# Fitting an antibody to a DUF1883 domain-containing protein

A surface made largely of β-strands poses a mixed chemical problem: charged side chains, greasy ones and exposed backbone lie close together, each needing a different partner. Here an antibody Fv faces such a site on a DUF1883 domain-containing protein. Every structure and binding effect below is computed, not measured.

Target: MSNFIHSREFLSAGDIVIVECDHQCNVRVMDDANFQDYRRGGQHRYYGGFYQRLPARIAIPHDGYWNTTIDLGGGRANIRYNIGYLKNRAA

Starting Fv: VH: EVQLVESGGGLVQPGGSLRLSCAASGFTYDDYYTHWVRQAPGKGLEWVAKIDSYNGGTYYADSVKGRFTISADTSKNTAYLQMNSLRAEDTAVYYCSRLPQGGNYYGELYWGQGTLVTVSS VL: DIQMTQSPSSLSASVGDRVTITCRASQDIYDFLAWYQQKPGKAPKLLIYSADNLQSGVPSRFSGSRSGTDFTLTISSLQPEDFATYYCQQNNLFRPWTFGQGTKVEIK

The predicted pose of the binder on its target:
């Protein structure tokens, strides 16, 4: 059982990932290749980081599938969270 | 098969009490919020209360705070709404609803079929 | 609390018409908005979740969109079975749920 929350979504450049959480947490947004490295505990590139203040707002740099992860740095506490996606194109 | 079934509605006089039940079956998750939402005859939907299945936290609309108590018995997979000091304006169909915690589960929002509470002399 | 202002309160349209219903949130709710259909004597039925995601089993003539705090439900070609009242709902897990006052859709 992994100690992180994960959501994968197709997003466009300029879209915003919104994360709300009831605890300070790491929020990372990364492509598929970097997510595989993250999952293995390896070195990976990402947007975001550690958030003492929520919501986290993370802009998407280009079109593609993006992986959002939430973790407590190895903790196993159940947390309450929301992941939202603000699509920047017109309605 | 996922189901939420409300029960306990009926006719009661002002100042009286009722206890509603929301029995759940067919759910495969154990971390969720249970909500009560009501609808007065011919009116819109009004959120009433919620309870967190994991930590037991409870939250109430101002219109019912101090009069209603939400609770849960996870061993029976059932939530309750204890309604005291009932008023005519509490007359409504009461629905329970569940929203799982975790992931992108907003498409897993389920509703029961409702139970009618009538508060009348 | 977050207020949801829904419009119109009622409308009449013909089969085949494009129908548009709007909700405005009093503050930013991101994409935590749902649309429901309710027929008399029945529980609300979820149509759209997270502003623009179509629920499984819902016809593709229904769609949702968001622009800032303005949200729209569209029925691209109204069918006889679409007689109902429609509600928007803000459903953020950390906030009390709030609903629009409803839009009654009547045919003709």
């Amino acid at each position: 059982m992994s100690n992180f929350i994960h959501s994968r979504e197709f997003l466009s450049a300029g879209d915003i990932v919104i994360v709300e959480c009831d605890h300070q947490c790491n929020v990372r947004v990364m492509d598929d290749a970097n997510f595989q490295d993250y999952r293995r505990g390896g070195q990976h590139r990402y947007y975001g980081g550690f958030y003492q203040r929520l919501p986290a707002r993370i802009a998407i740099p280009h079109d593609g599938y993006w992986n959002t992860t939430i973790d407590l740095g190895g903790g196993r506490a159940n947390i309450r969270y929301n992941i939202g996606y603000l699509k920047n194109r017109a309605a | 098969e996922v189901q939420l079934v409300e029960s306990g509605g009926g006719l009661v006089q002002p100042g009286g009490s009722l206890r509603l039940s929301c029995a759940a079956s067919g759910f495969t998750y154990d971390d969720y919020y249970t909500h009560w939402v009501r609808q007065a005859p011919g009116k819109g939907l009004e959120w009433v209360a919620k309870i967190d299945s994991y930590n037991g936290g409870t939250y109430y609309a101002d219109s019912v705070k101090g009069r209603f108590t939400i609770s849960a018995d996870t061993s029976k997979n059932t939530a309750y709404l204890q309604m005291n000091s009932l008023r005519a304006e509490d007359t409504a169909v009461y629905y329970c609803s569940r929203l799982p915690q975790g992931g992108n589960y907003y498409g897993e929002l389920y509703w029961g079929q409702g139970t009618l509470v009538t508060v009348s002399s | 609390d977050i207020q949801m202002t829904q419009s119109p309160s009622s409308l009449s349209a013909s089969v085949g018409d494009r129908v548009t219903i709007t909700c405005r949130a009093s503050q930013d709710i991101y994409d935590f908005l749902a649309w429901y259909q309710q027929k008399p004597g029945k529980a609300p039925k979820l149509l759209i979740y997270s502003a623009d995601n179509l629920q499984s089993g819902v016809p593709s003539r229904f769609s949702g969109s968001r622009s800032g705090t303005d949200f729209t439900l569209t029925i691209s070609s109204l069918q006889p079975e679409d007689f109902a009242t429609y509600y928007c709902q803000q459903n953020n897990l950390f906030r009390p749920w709030t609903f629009g006052q409803g839009t009654k859709v009547e045919i003709k």

Numbering is sequential along each chain. Antibody residues are marked VH or VL, and unmarked residues belong to the target. The starting design is the first lead. Its VH surrounds R80, in a target loop, while its VL lies across the strand from Y81 to L86 and reaches I18 and E20.

## VH N55W, VH Q101Y, VL F94W

Problem: How do larger aromatics fare in CDR-H2, H3 and L3?

Solution: The candidate scores far below the current lead and has no reliable pose. VH N55 only grazes R80, but VH Q101 hydrogen-bonds to the Y81 backbone, and VL F94 nestles against E20, C21 and R80 through N82. The added bulk may crowd this region.

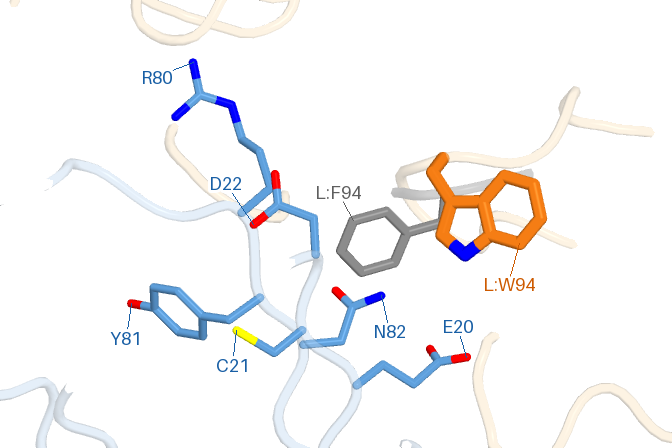
VL F94W near E20, C21 and R80, with the old side chain gray, the new one orange and target residues blue. Only one of the repeated predictions is pictured each time, with dashes for its possible hydrogen bonds; some don't hold up in repeat predictions, and the text doesn't count them.

## VH D31N, VH L99S, VL D31S

Problem: What follows from neutralizing an aspartate in each chain and shrinking a CDR-H3 leucine?

Solution: Predicted affinity falls sharply, and the pose becomes uncertain. Asparagine cannot keep VH D31's salt bridge to R80, and serine may not reach the Y85 backbone as VL D31 does. VH L99 has no steady target contact.

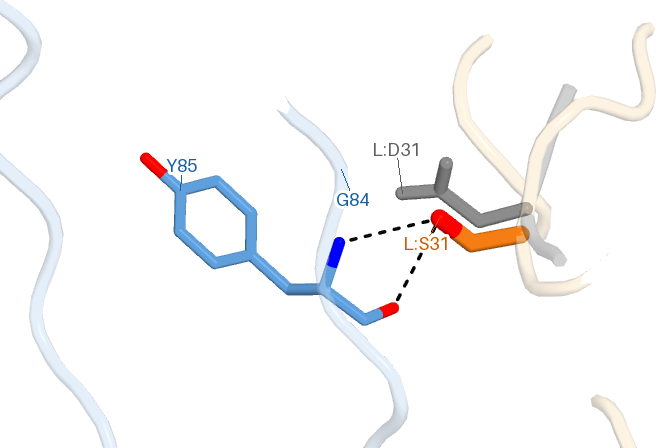
VL D31S beside G84 and Y85.

## VH G103S, VL F32R

Problem: Can CDR-H3 take a serine while CDR-L1 trades a ring for a charge?

Solution: The calculation strongly disfavors the pair and settles on no pose. VL F32 covers N82, I83 and G84, where the glycine leaves room for a flat ring that arginine probably imitates poorly. VH G103 merely brushes Y81.

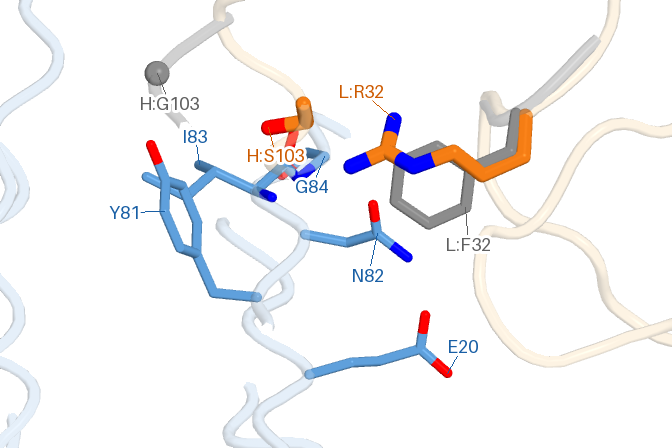
VL F32R and VH G103S near Y81 through G84.

## VH D52I, VL L93R, VL F94L

Problem: What if CDR-H2 loses an acid while CDR-L3 gains a base and loses a ring?

Solution: This candidate badly underperforms in silico, with no dependable placement. Isoleucine cannot form VH D52's salt bridge to R80, and leucine offers less surface than VL F94. VL L93 only skims Y81 and N82, but arginine there could repel nearby R80.

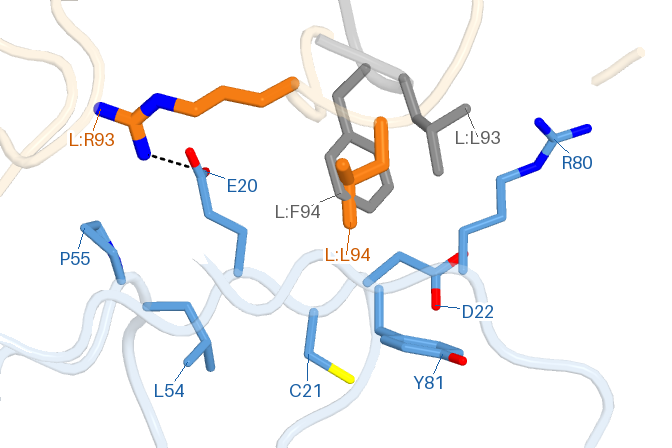
VL F94L and VL L93R near E20, R80 and Y81.

## VH Y33W, VL D31L

Problem: Does more hydrophobic surface suit CDR-H1 and L1?

Solution: Predicted affinity drops steeply, leaving the pose unresolved. VH Y33 rests on R80, as tryptophan also might. Leucine cannot make VL D31's side-chain hydrogen bond to the Y85 backbone, a plausible cause.

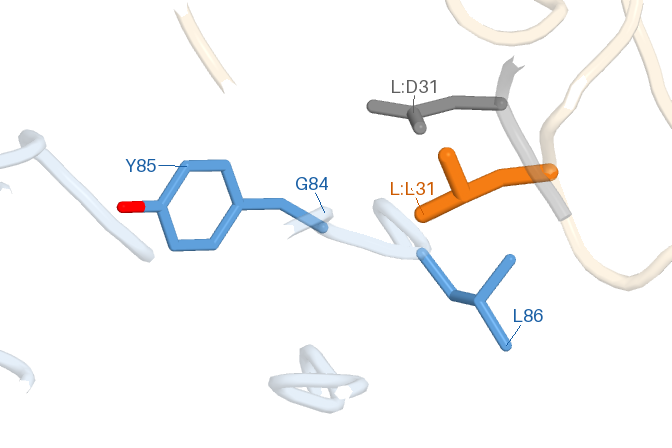
VL D31L beside G84, Y85 and L86.

## VL Y30R, VL L93I

Problem: How does arginine in CDR-L1 combine with isoleucine in CDR-L3?

Solution: The pair scores well below the lead, without a trustworthy pose. VL Y30 lies on I18, E20 and L86. Arginine might attract E20 but probably suits the greasy residues less. VL L93I reshapes a marginal contact.

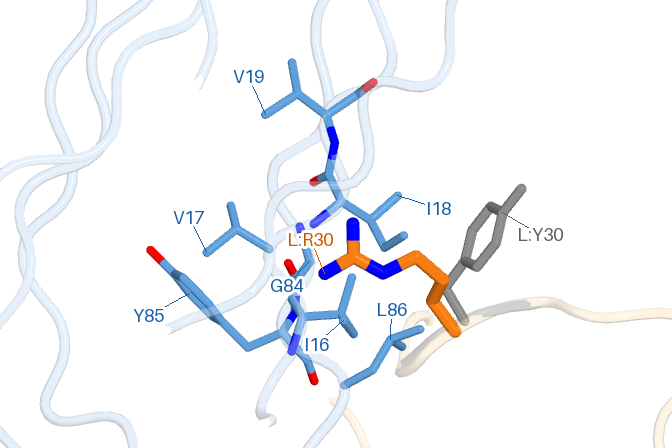
VL Y30R near I18 and L86.

## VH Q101Y, VL D31R, VL L93I

Problem: What happens when that isoleucine accompanies a CDR-H3 tyrosine and a CDR-L1 charge reversal?

Solution: The calculation heavily disfavors this candidate and cannot place it firmly. VH Q101 and VL D31 bond to the target backbone at Y81 and Y85 respectively, and longer replacements may miss that geometry.

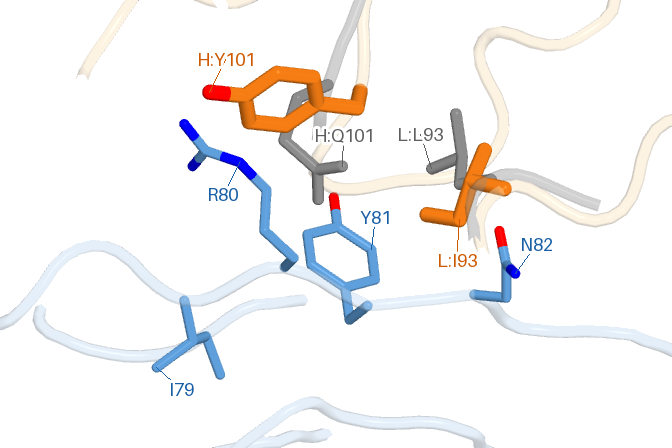
VH Q101Y and VL L93I near R80, Y81 and N82.

## VL Y30I, VL F32I, VL F94L

Problem: Can aliphatic side chains stand in for the VL rings?

Solution: The candidate underperforms in silico, plainly though less severely, and its pose is uncertain. These rings together cover I18, E20, N82, G84 and L86. The replacements stay greasy, which suggests that ring size or flatness also matters.

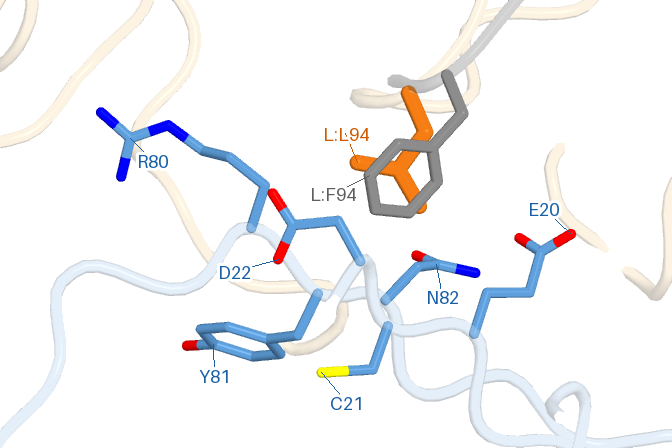
VL F94L near E20, C21 and R80.

## VH D31N, VH Y33W

Problem: How do these CDR-H1 replacements behave together?

Solution: Predicted affinity falls a long way, and no clear pose emerges. Both positions meet R80, VH D31 by charge and VH Y33 by packing. Losing the acid may weaken that hold, though its effect is not isolated.

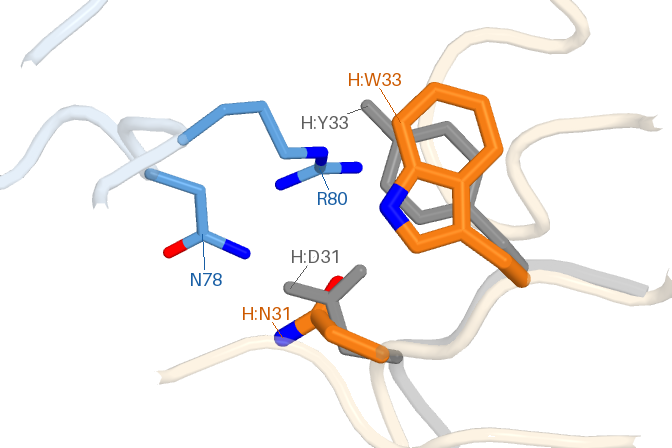
VH D31N and VH Y33W near N78 and R80.

## VH S53T, VH Y106K, VH L109I

Problem: What does a CDR-H3 lysine do alongside conservative replacements in CDR-H2 and H3?

Solution: The candidate scores above the lead and replaces it, carrying all three changes forward. VH Y106 hydrogen-bonds to N82, whereas VH K106 forms a salt bridge with E9, on another strand. VL L93 also now presses on Y81. Positions VH 53 and 109 make no steady contact before or after, so the charge pair is a likely but unproven explanation.

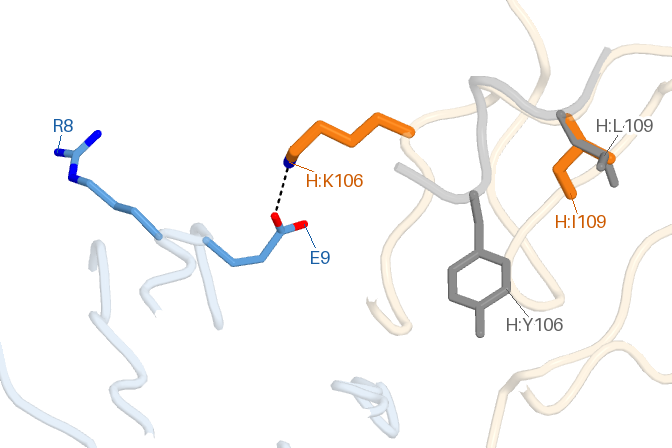
VH Y106K and VH L109I, with R8 and E9.

## VL D31F, VL F32Y

Problem: Does CDR-L1 accept an extra ring and a hydroxyl?

Solution: The calculation strongly prefers the current lead and finds no firm pose. Phenylalanine cannot reproduce VL D31's bond to the Y85 backbone, and a hydroxyl on VL F32 may crowd its fit over N82 through G84.

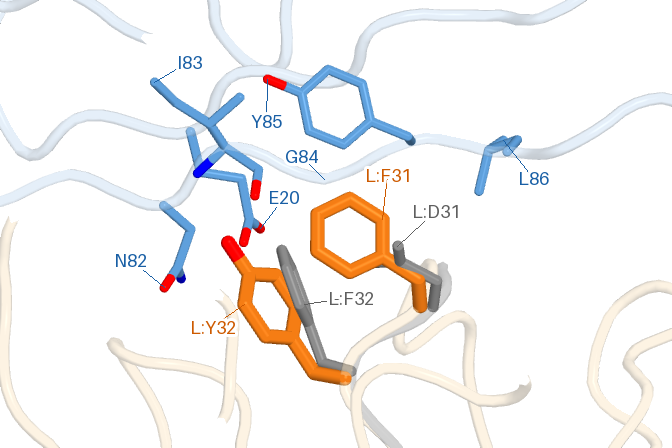
VL F32Y and VL D31F along N82 through L86.

## VH D52W, VH G102S

Problem: How do larger side chains fare at this CDR-H2 acid and CDR-H3 glycine?

Solution: The pair scores far below the lead, its placement in doubt. Tryptophan forfeits VH D52's salt bridge to R80. VH G102 passes lightly over Y81 through I83, where serine may lack room.

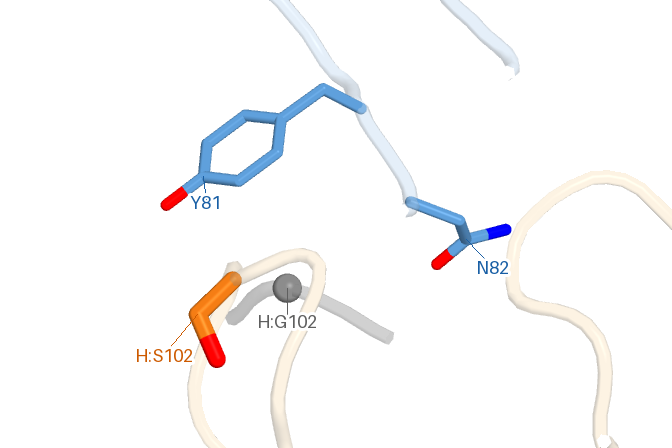
VH G102S beside Y81 and N82.

## VH D52E, VH Q101V

Problem: Can the CDR-H2 acid lengthen while CDR-H3 takes a valine?

Solution: Predicted affinity falls markedly, with no convincing pose. In the current lead, both positions hold R80. Glutamate keeps the charge but may misplace it, and valine cannot supply VH Q101's hydrogen bond.

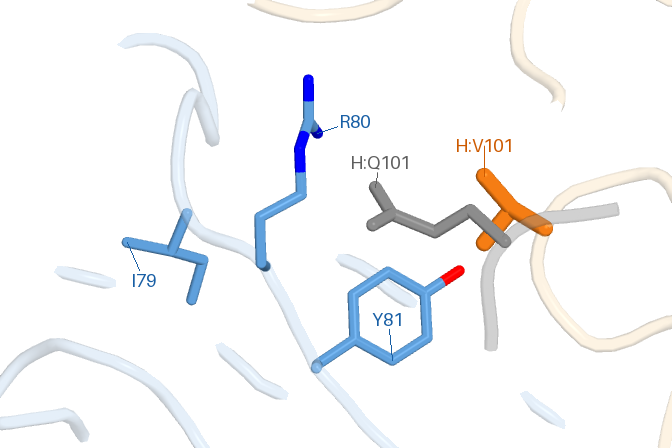
VH Q101V near I79, R80 and Y81.

## VH Y54L, VL Y30L, VL F94Y

Problem: What if tyrosines in CDR-H2 and L1 become leucines while CDR-L3 gains one?

Solution: In silico, the candidate greatly underperforms and lacks a settled pose. Leucines would probably cover less than VH Y54 does on N78 and R80, or VL Y30 on I18, E20 and L86. A hydroxyl may also disturb VL F94's fit.

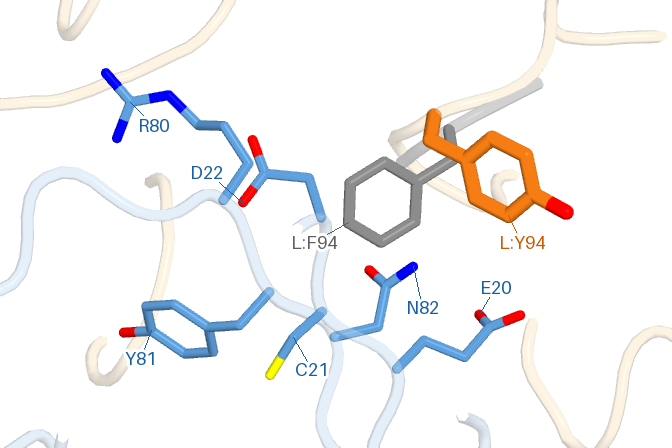
VL F94Y near E20, C21 and R80.

## VH G57K, VL L93I

Problem: How does a CDR-H2 lysine pair with the CDR-L3 isoleucine?

Solution: The calculation favors this candidate, and both replacements enter the new lead. Like leucine in the preceding lead, VL I93 lies against R80 and Y81 and bonds to N82 through its backbone. Neither residue at VH 57 steadily touches the target, so contacts do not explain the gain. The earlier losses involving VL L93I probably reflect its companions.

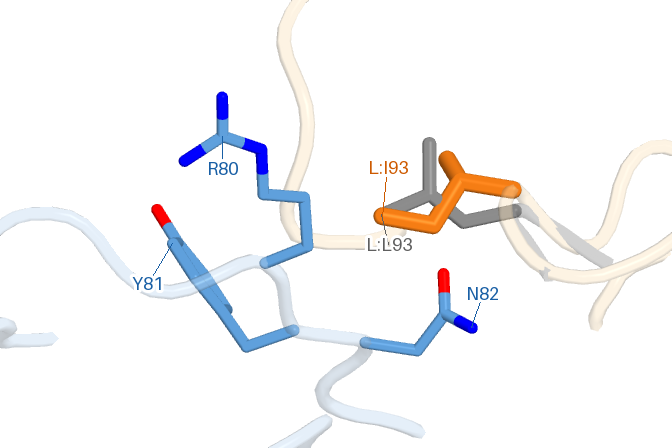
VL L93I beside R80, Y81 and N82.

## VH Y33W, VL D52E, VL I93V

Problem: What comes of enlarging the CDR-H1 ring, lengthening a CDR-L2 acid and trimming the isoleucine?

Solution: Predicted affinity is essentially unchanged, and the lead stays. VH W33 still rests on R80, so tryptophan can fit there. VL D52 grazes K87, while VL E52 forms a salt bridge with R89. VL V93 keeps the backbone bond but loses the packing on R80 and Y81.

Elsewhere, VH N104 bonds to N82 and VH Y105 meets Y81 and I83, but VH K106 lets go of E9 and VL Y30 leaves E20. Gains and losses appear to cancel.

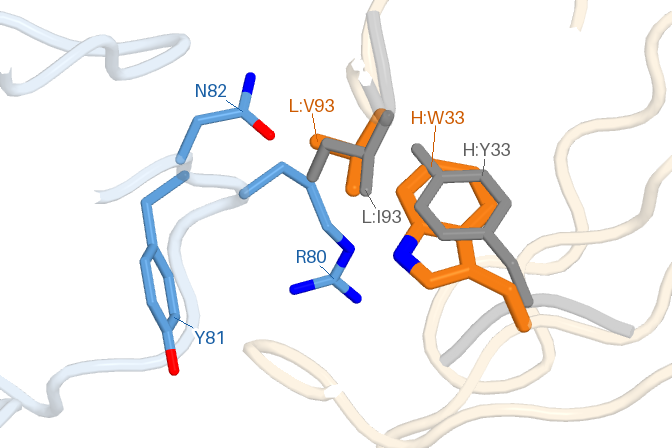
VL I93V and VH Y33W near R80, Y81 and N82.

## The resulting design

The best design carries VH S53T, VH G57K, VH Y106K, VH L109I and VL L93I. It scores far above the start, with a confidently predicted interface.

Final Fv: VH: EVQLVESGGGLVQPGGSLRLSCAASGFTYDDYYTHWVRQAPGKGLEWVAKIDTYNGKTYYADSVKGRFTISADTSKNTAYLQMNSLRAEDTAVYYCSRLPQGGNYKGEIYWGQGTLVTVSS VL: DIQMTQSPSSLSASVGDRVTITCRASQDIYDFLAWYQQKPGKAPKLLIYSADNLQSGVPSRFSGSRSGTDFTLTISSLQPEDFATYYCQQNNIFRPWTFGQGTKVEIK

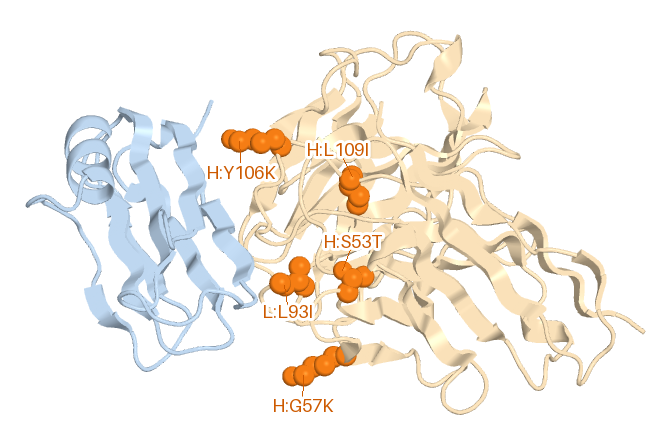
The final complex, with the target pale blue, the binder pale orange and changed side chains as orange spheres.

## What this target wants

The predictions favor surrounding R80 with a short acid at VH 52, an aromatic at VH 33 and glutamine at VH 101, with VH Y54 on N78. Along the strands, they favor rings at VL 30, 32 and 94, aspartate at VL 31 for the Y85 backbone, and isoleucine at VL 93. VL N92 bonds to E20 and N82, VH N104 bonds to S7, and VL R66 rests on L86. Lysine at VH 106 complements E9.

The calculations disfavor candidates that alter those VL rings, replace VH D52, VH Q101 or VL D31, or enlarge VH G102 or VH G103. Those that neutralize VH D31 also fare poorly, although its salt bridge is absent from the final interface. Because replacements always come in groups, each single-position preference remains an inference.